Scientist: The target is an HTH LytTR-type domain-containing protein from Pseudomonas: MRQRIATRVGRSLVVVETKDITHFSAEEKYVTAFTSKGQIHFEATLKDLEVEFAEEFVRIHRSHLVRRSLITGLRWKAYAVSIGLAGTSIRLPLSRNRASFIRELLNAAPANAQSIGMVSHIAEPSATSAQQHAAH

The starting minibinder is: MENESKMNIISFYFRLEPIMRKLRKLDPDIEFDFQKLPSGNFRLEINATEGGITVWRGSYSEIRRFLRRYLAEAEAA

Co-folded model of the target and the binder:
């Protein structure tokens, strides 16, 4: 995964350090990376970023990719559940269909998450659910 | 005990959801706010329509016990 994200604003290059990013949000063909100091807009897809940053970020919503270590709050209000990010007042919607998957990802240690990610890429999307049941 | 301090906030939510669903039947506008603390303990905030805000801190087991008692009192009223 890259350590910096850069974009041009006019003739200037604006750079943010990946370690400072709390989350990414998608808006049409652009993604915004958020930090405590501000935000940067660049051309990307959350699908590509989810793959690149899988060790440190989790896709909680079709529009939001969040640093996994910051997922420490949860609010249930009316019909909606939202995630709270540690050290911030930020609330982001949690997709119901992703909640169980994110629970399992958060159970994994960061080093185990890297190992699980590699195993999942090779096995889990098709092997765990399909191979165990299909082989019988 | 051990597993409680390692429980993530979403697991915490799933385990308490049945009790919270019963509370929502009694108070449809009730709100819950859950937080995993750096200590590994949890903070639960309940914002009841007429009862105001109640805040608890503790292990998962301590909060579950309190939430069951809270429900029992709400059902008896």
């Amino acid at each position: 995964m890259r350590q910096r994200i850069a974009t041009r604003v006019g003739r200037s290059l604006v750079v943010v350090e990946t370690k400072d990013i709390t989350h990414f949000s998608a808006e049409e063909k652009y993604v915004t990376a958020f930090t405590s100091k501000g935000q940067i807009h660049f051309e990307a897809t959350l699908k590509d970023l989810e793959v690149e940053f899988a060790e440190e970020f989790v896709r909680i919503h079709r529009s939001h990719l969040v640093r996994r270590s910051l997922i420490t709050g949860l609010r249930w209000k009316a019909y909606a559940v939202s995630i709270g990010l540690a050290g911030t007042s930020i609330r982001l919607p949690l997709s119901r269909n992703r909640a169980s998957f994110i629970r399992e990802l958060l159970n994994a240690a960061p080093a185990n998450a890297q190992s699980i990610g590699m195993v999942s890429h090779i096995a889990e999307p098709s092997a765990t659910s399909a191979q165990q049941h299909a082989a019988h | 005990m051990e597993n409680e301090s390692k429980m993530n906030i979403i697991s915490f939510y799933f385990r308490l959801e049945p009790i919270m669903r019963k509370l929502r039947k009694l108070d449809p506008d009730i709100e819950f706010d859950f937080q995993k603390l750096p200590s590994g303990n949890f903070r639960l905030e309940i914002n009841a329509t007429e009862g105001g805000i109640t805040v608890w801190r503790g292990s998962y087991s301590e909060i579950r016990r309190f939430l069951r008692r809270y429900l029992a009192e709400a059902e008896a009223a």

Every structure and outcome here is computed, and none comes from a binding measurement.

What happens when binder phenylalanine 32 changes to methionine?

Colleague: Phe32 pairs its backbone with target Trp76 and also rests against that residue. The calculation has no real preference between the two, so the starting sequence remains the working design. Met32 keeps both interactions in a shifted pose, suggesting that another sizeable nonpolar side chain can stand in for the ring.

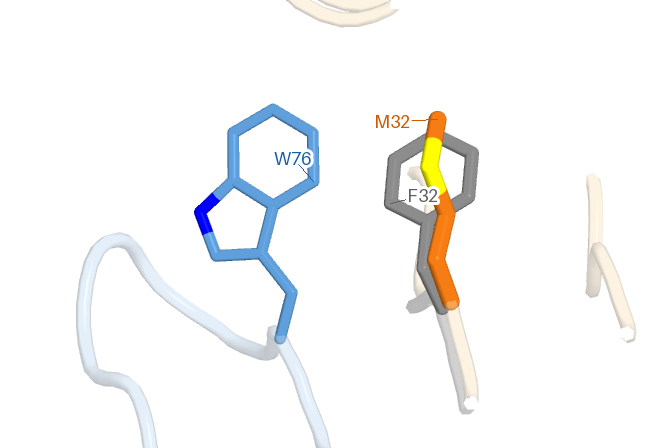
Phenylalanine 32 to methionine beside target Trp76, with the old side chain gray, the new one orange and the target blue. Dashes in these pictures mark polar contacts in a single prediction; some don't hold up in repeat predictions, and the text doesn't count them.

Scientist: What about isoleucine 9 to leucine?

Colleague: Ile9, in the binder's first helix, touches target Ile71, Thr72 and Gly73. This candidate is strongly disfavored, and no reliable binding arrangement emerges. Since the two side chains differ only in branching, shape probably matters here as well as hydrophobicity.

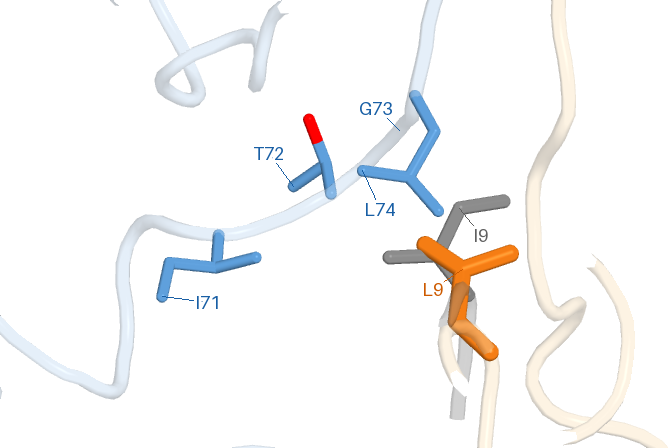
Isoleucine 9 to leucine, with target Ile71, Thr72, Gly73 and Leu74.

Scientist: And isoleucine 10 to tyrosine?

Colleague: Ile10 lies against Ile102, Arg103 and Leu106 on a target helix. The calculation heavily disfavors tyrosine and cannot place the binder with confidence. A large ring with a polar tip may be too much for this space.

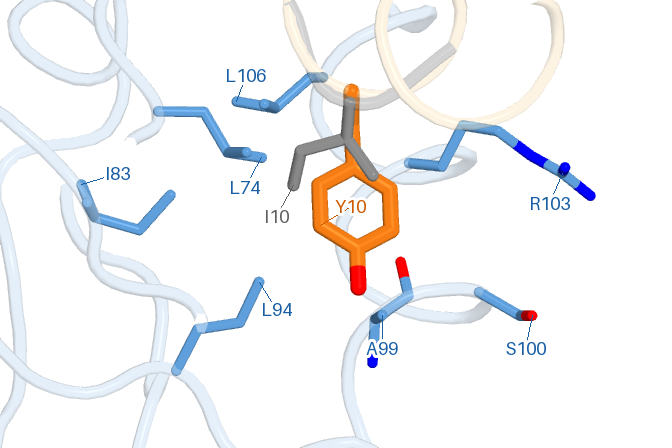
Isoleucine 10 to tyrosine, overlaid on the earlier pose near target Leu74, Arg103 and Leu106.

Scientist: How does phenylalanine 32 to aspartate fare?

Colleague: The ring being replaced leans on target Trp76 from the binder's first strand. Aspartate is disfavored, and its pose is uncertain. A short, charged side chain presumably cannot cover tryptophan as phenylalanine or methionine can.

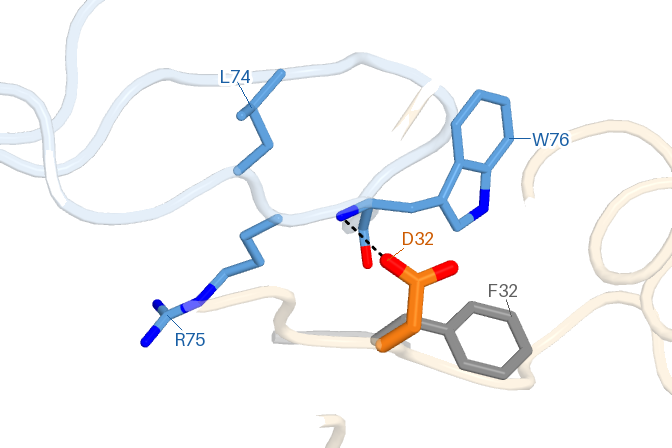
Phenylalanine 32 to aspartate, with target Leu74, Arg75 and Trp76.

Scientist: Suppose we change isoleucine 10 to lysine?

Colleague: That again alters the contact with target Ile102, Arg103 and Leu106. The candidate is disfavored by a wide margin. There is no trustworthy pose to inspect, but burying a positive charge among nonpolar groups and near an arginine is likely to be costly.

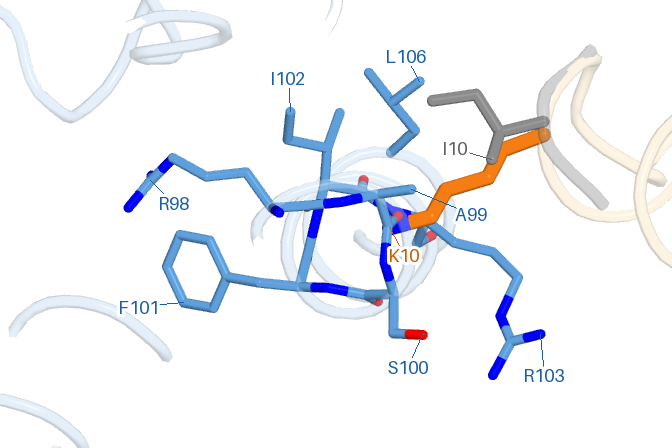
Isoleucine 10 to lysine, overlaid on the earlier pose near target Ile102, Arg103 and Leu106.

Scientist: What does lysine 36 to threonine do?

Colleague: Lys36 shares a backbone hydrogen bond with target Thr72. The calculation disfavors the replacement and leaves the binder's placement unresolved. Threonine could make the same backbone bond, so that contact does not explain the result.

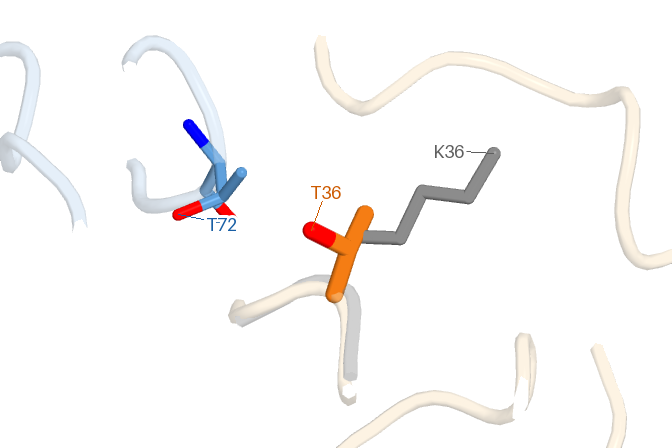
Lysine 36 to threonine, overlaid on the earlier pose beside target Thr72.

Scientist: And isoleucine 10 to leucine?

Colleague: Ile10 still meets the target helix at Ile102, Arg103 and Leu106. Leucine is favored by the calculation and enters the working design. The binder adopts a different pose, with Leu10 against Leu74 on a target strand. Leucine stays aliphatic, unlike tyrosine or lysine, and its branching may suit this other seating.

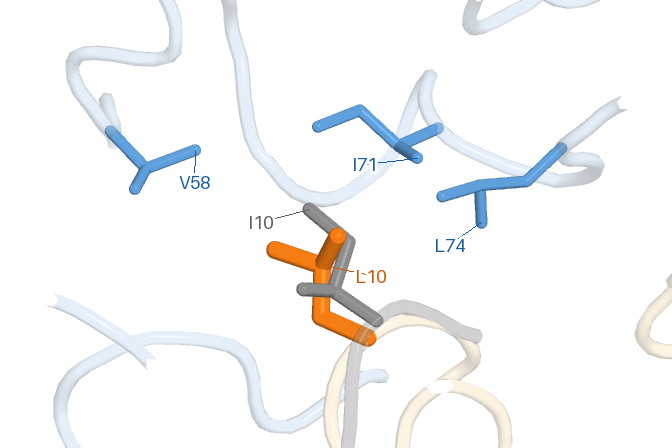
Isoleucine 10 to leucine near target Val58, Ile71 and Leu74, with the old binder overlaid on the new pose.

Scientist: With Leu10 in place, what about phenylalanine 32 to tyrosine?

Colleague: Phe32 has both a backbone bond and a packing contact with target Trp76. The calculation favors this candidate, so Tyr32 is carried forward too. Both interactions persist, although the pose changes again. Tyrosine keeps a broad surface for the tryptophan, but no contact specific to its hydroxyl accounts for the gain.

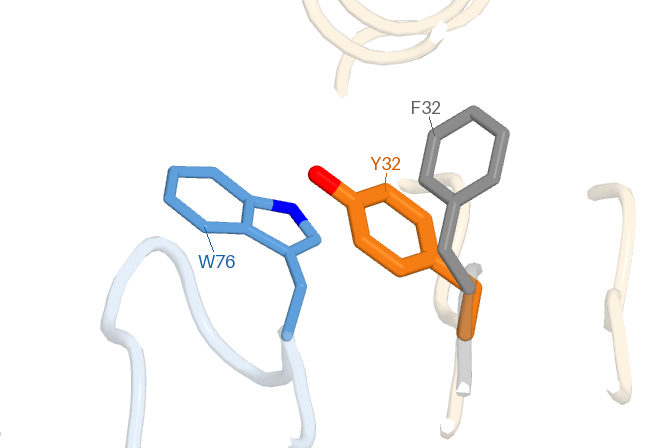
Phenylalanine 32 to tyrosine beside target Trp76.

Scientist: What comes of glutamate 17 to tyrosine?

Colleague: In the working design, Glu17 forms a salt bridge with target Arg103. Tyrosine here is strongly disfavored. It touches target Trp76 in a different pose, and that contact apparently fails to repay the loss of the charge pair.

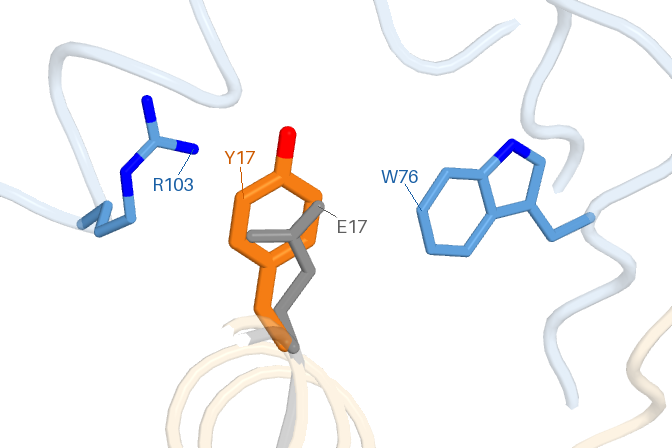
Glutamate 17 to tyrosine near target Trp76 and Arg103, with the old binder overlaid on the new pose.

Scientist: What if we return leucine 10 to isoleucine, keeping Tyr32?

Colleague: Leu10 now nestles against target Val58, Ile71 and Leu74. The reversal is disfavored, so leucine stays. Ile10 touches target Leu74, Ile102, Arg103 and Leu106, and the shifted binder loses the bridge from its Glu17 to target Arg103. Leucine may therefore help by positioning the whole helix.

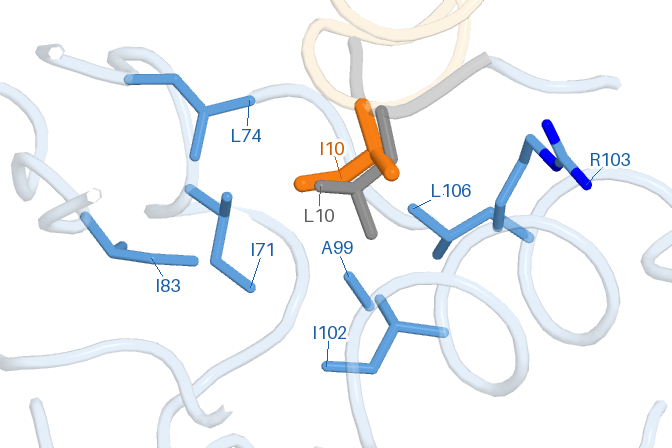
Leucine 10 to isoleucine near target Ile71, Leu74, Ile102, Arg103 and Leu106, with the old binder overlaid on the new pose.

Scientist: How about proline 18 to threonine?

Colleague: Pro18 sits in the first helix and has no consistent partner on the target. The calculation sharply disfavors the replacement and yields no dependable pose. Contacts offer no explanation, though proline may shape the helix in a way the interface needs.

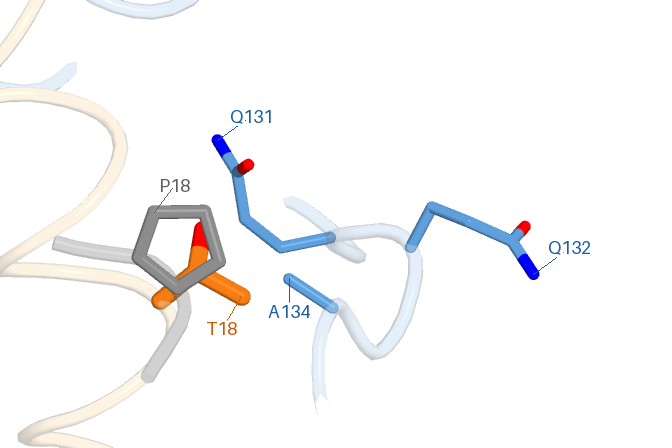
Proline 18 to threonine, overlaid on the earlier pose with target Gln131, Gln132 and Ala134.

Scientist: And arginine 64 to methionine?

Colleague: Arg64, in the binder's second helix, makes no lasting contact with the target. This candidate is heavily disfavored, with its docking left uncertain. The cause may lie in the binder's own fold or charge, which the interface contacts cannot reveal.

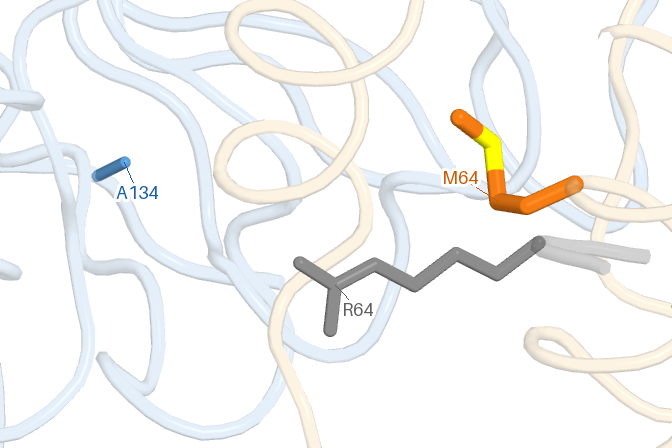
Arginine 64 to methionine, with target Ala134.

Scientist: What happens with glutamate 31 to isoleucine?

Colleague: Glu31 lies alongside target Lys77. The replacement is favored, and Ile31 joins Leu10 and Tyr32 in the working design. It keeps the Lys77 contact. As the pose shifts, binder Ile9 reaches target Gly73 and the backbone of binder Pro28 bonds to target Tyr79, while some other contacts drop away. Isoleucine's preference for strands may steady this edge, and it can lie along the hydrocarbon part of lysine.

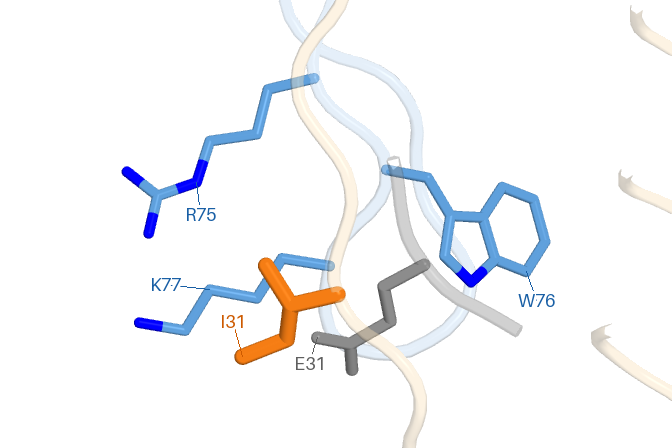
Glutamate 31 to isoleucine, with target Arg75, Trp76 and Lys77.

Scientist: Along the same strand, what about phenylalanine 34 to methionine?

Colleague: Phe34 pairs its backbone with target Leu74. Methionine is disfavored by a large margin. The backbone bond survives and binder Gln35 gains contacts with target Thr72, but binder Phe14 leaves target Leu106 and the Glu17 salt bridge breaks. The ring may help hold the binder's helix in position relative to its strand.

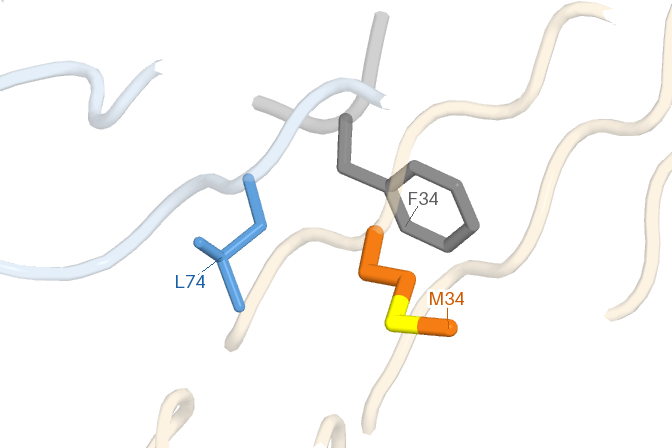
Phenylalanine 34 to methionine beside target Leu74.

Scientist: And glutamate 17 to lysine?

Colleague: Glu17 is the charge partner of target Arg103. The calculation strongly disfavors lysine. Lys17 finds no stable partner, and binder Tyr13 and Phe14 lose some packing as the pose shifts. Both tyrosine and lysine forfeit the salt bridge, which points to a need for negative charge here.

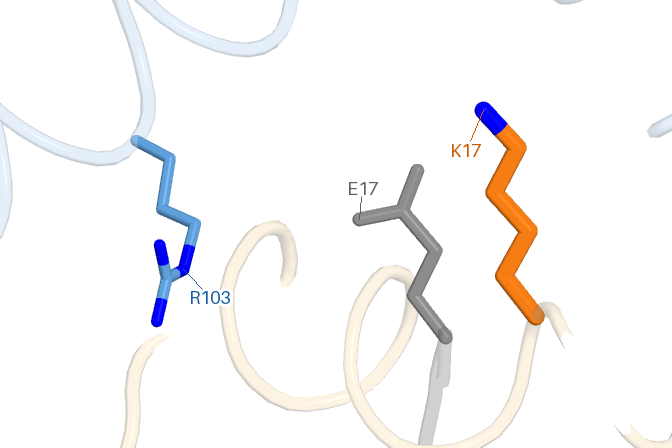
Glutamate 17 to lysine, with target Arg103.

Scientist: How does arginine 24 to leucine come out?

Colleague: Arg24 rests on target Trp76. This candidate is sharply disfavored. Leu24 touches both Trp76 and Tyr79 of the target, but binder Pro28 loses its bond to Tyr79 and binder Phe14 loses target Leu106. The added local contact seems to come at the expense of the wider fit.

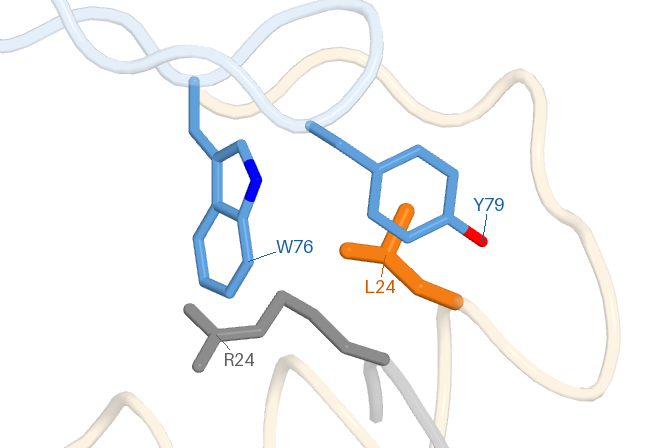
Arginine 24 to leucine, with target Trp76 and Tyr79.

Scientist: What about aspartate 33 to proline?

Colleague: Asp33 sits against target Arg75, between binder residues that pair with the target backbone. The calculation heavily disfavors proline and settles on no clear pose. Proline lacks an amide hydrogen and restricts the backbone, so it probably distorts the pairing strand.

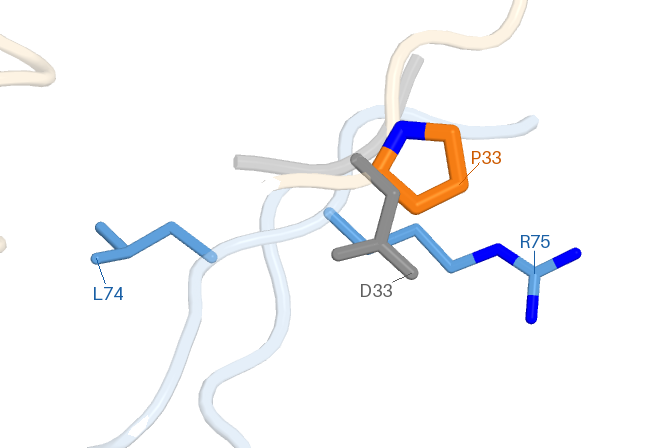
Aspartate 33 to proline, overlaid on the earlier pose near target Leu74 and Arg75.

Scientist: And tyrosine 13 to aspartate?

Colleague: Tyr13 covers target Leu74 and Val81. The replacement is strongly disfavored, and the complex cannot be modelled reliably. Aspartate likely leaves that nonpolar patch poorly covered while bringing a charge next to it.

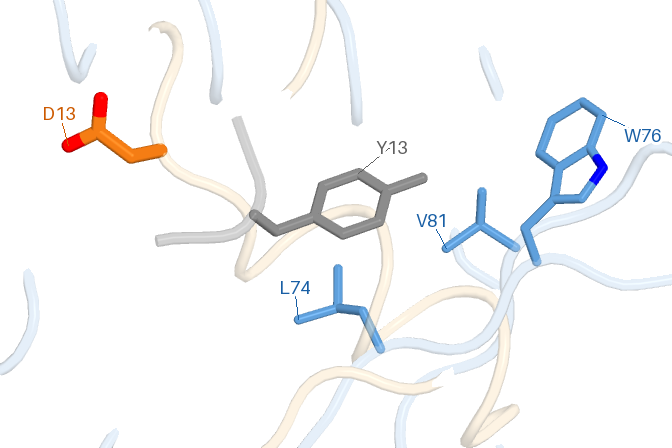
Tyrosine 13 to aspartate, overlaid on the earlier pose near target Leu74, Trp76 and Val81.

Scientist: Which candidate ranks highest overall?

Colleague: The one combining isoleucine 10 to leucine, glutamate 31 to isoleucine and phenylalanine 32 to tyrosine. The calculation strongly favors it over the start and predicts its interface with confidence. Its sequence is: MENESKMNILSFYFRLEPIMRKLRKLDPDIIYDFQKLPSGNFRLEINATEGGITVWRGSYSEIRRFLRRYLAEAEAA

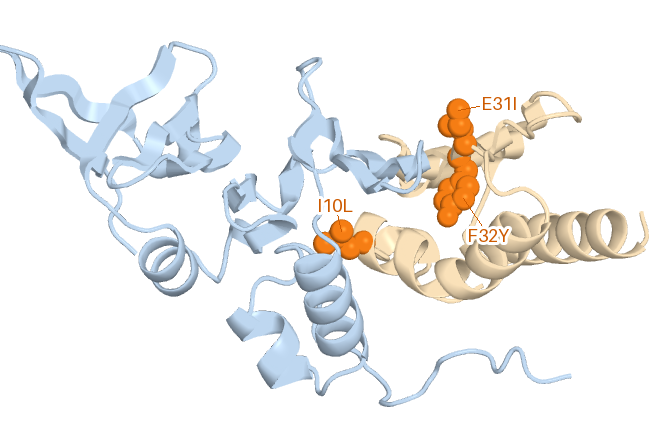
The whole final complex, with the target pale blue, the binder pale orange and the side chains that differ from the start as orange spheres.

Scientist: So what does this target want from a binder?

Colleague: The predictions favor a strand and a helix working together. On the strand, binder Tyr32, Phe34 and Lys36 pair their backbones with target Trp76, Leu74 and Thr72. Side chains matter there too: the preference is for isoleucine at 31, a large side chain with nonpolar surface at 32, tyrosine being the best tried, phenylalanine at 34 and lysine at 36.

On the helix, they favor Ile9 and Leu10 against target Ile71 and Leu74, Tyr13 over target Leu74 and Val81, and a negative charge at 17 facing target Arg103. Binder Arg24 is preferred to leucine beside target Trp76. Binder Phe14 covers the target helix from Ala99 to Leu106, although no candidate tests it.

The predictions argue against charge at binder positions 10, 13 or 32, a bulky ring at 10, proline in the pairing strand and loss of the salt bridge. They also favor keeping binder Pro18 and Arg64, even though neither steadily touches the target.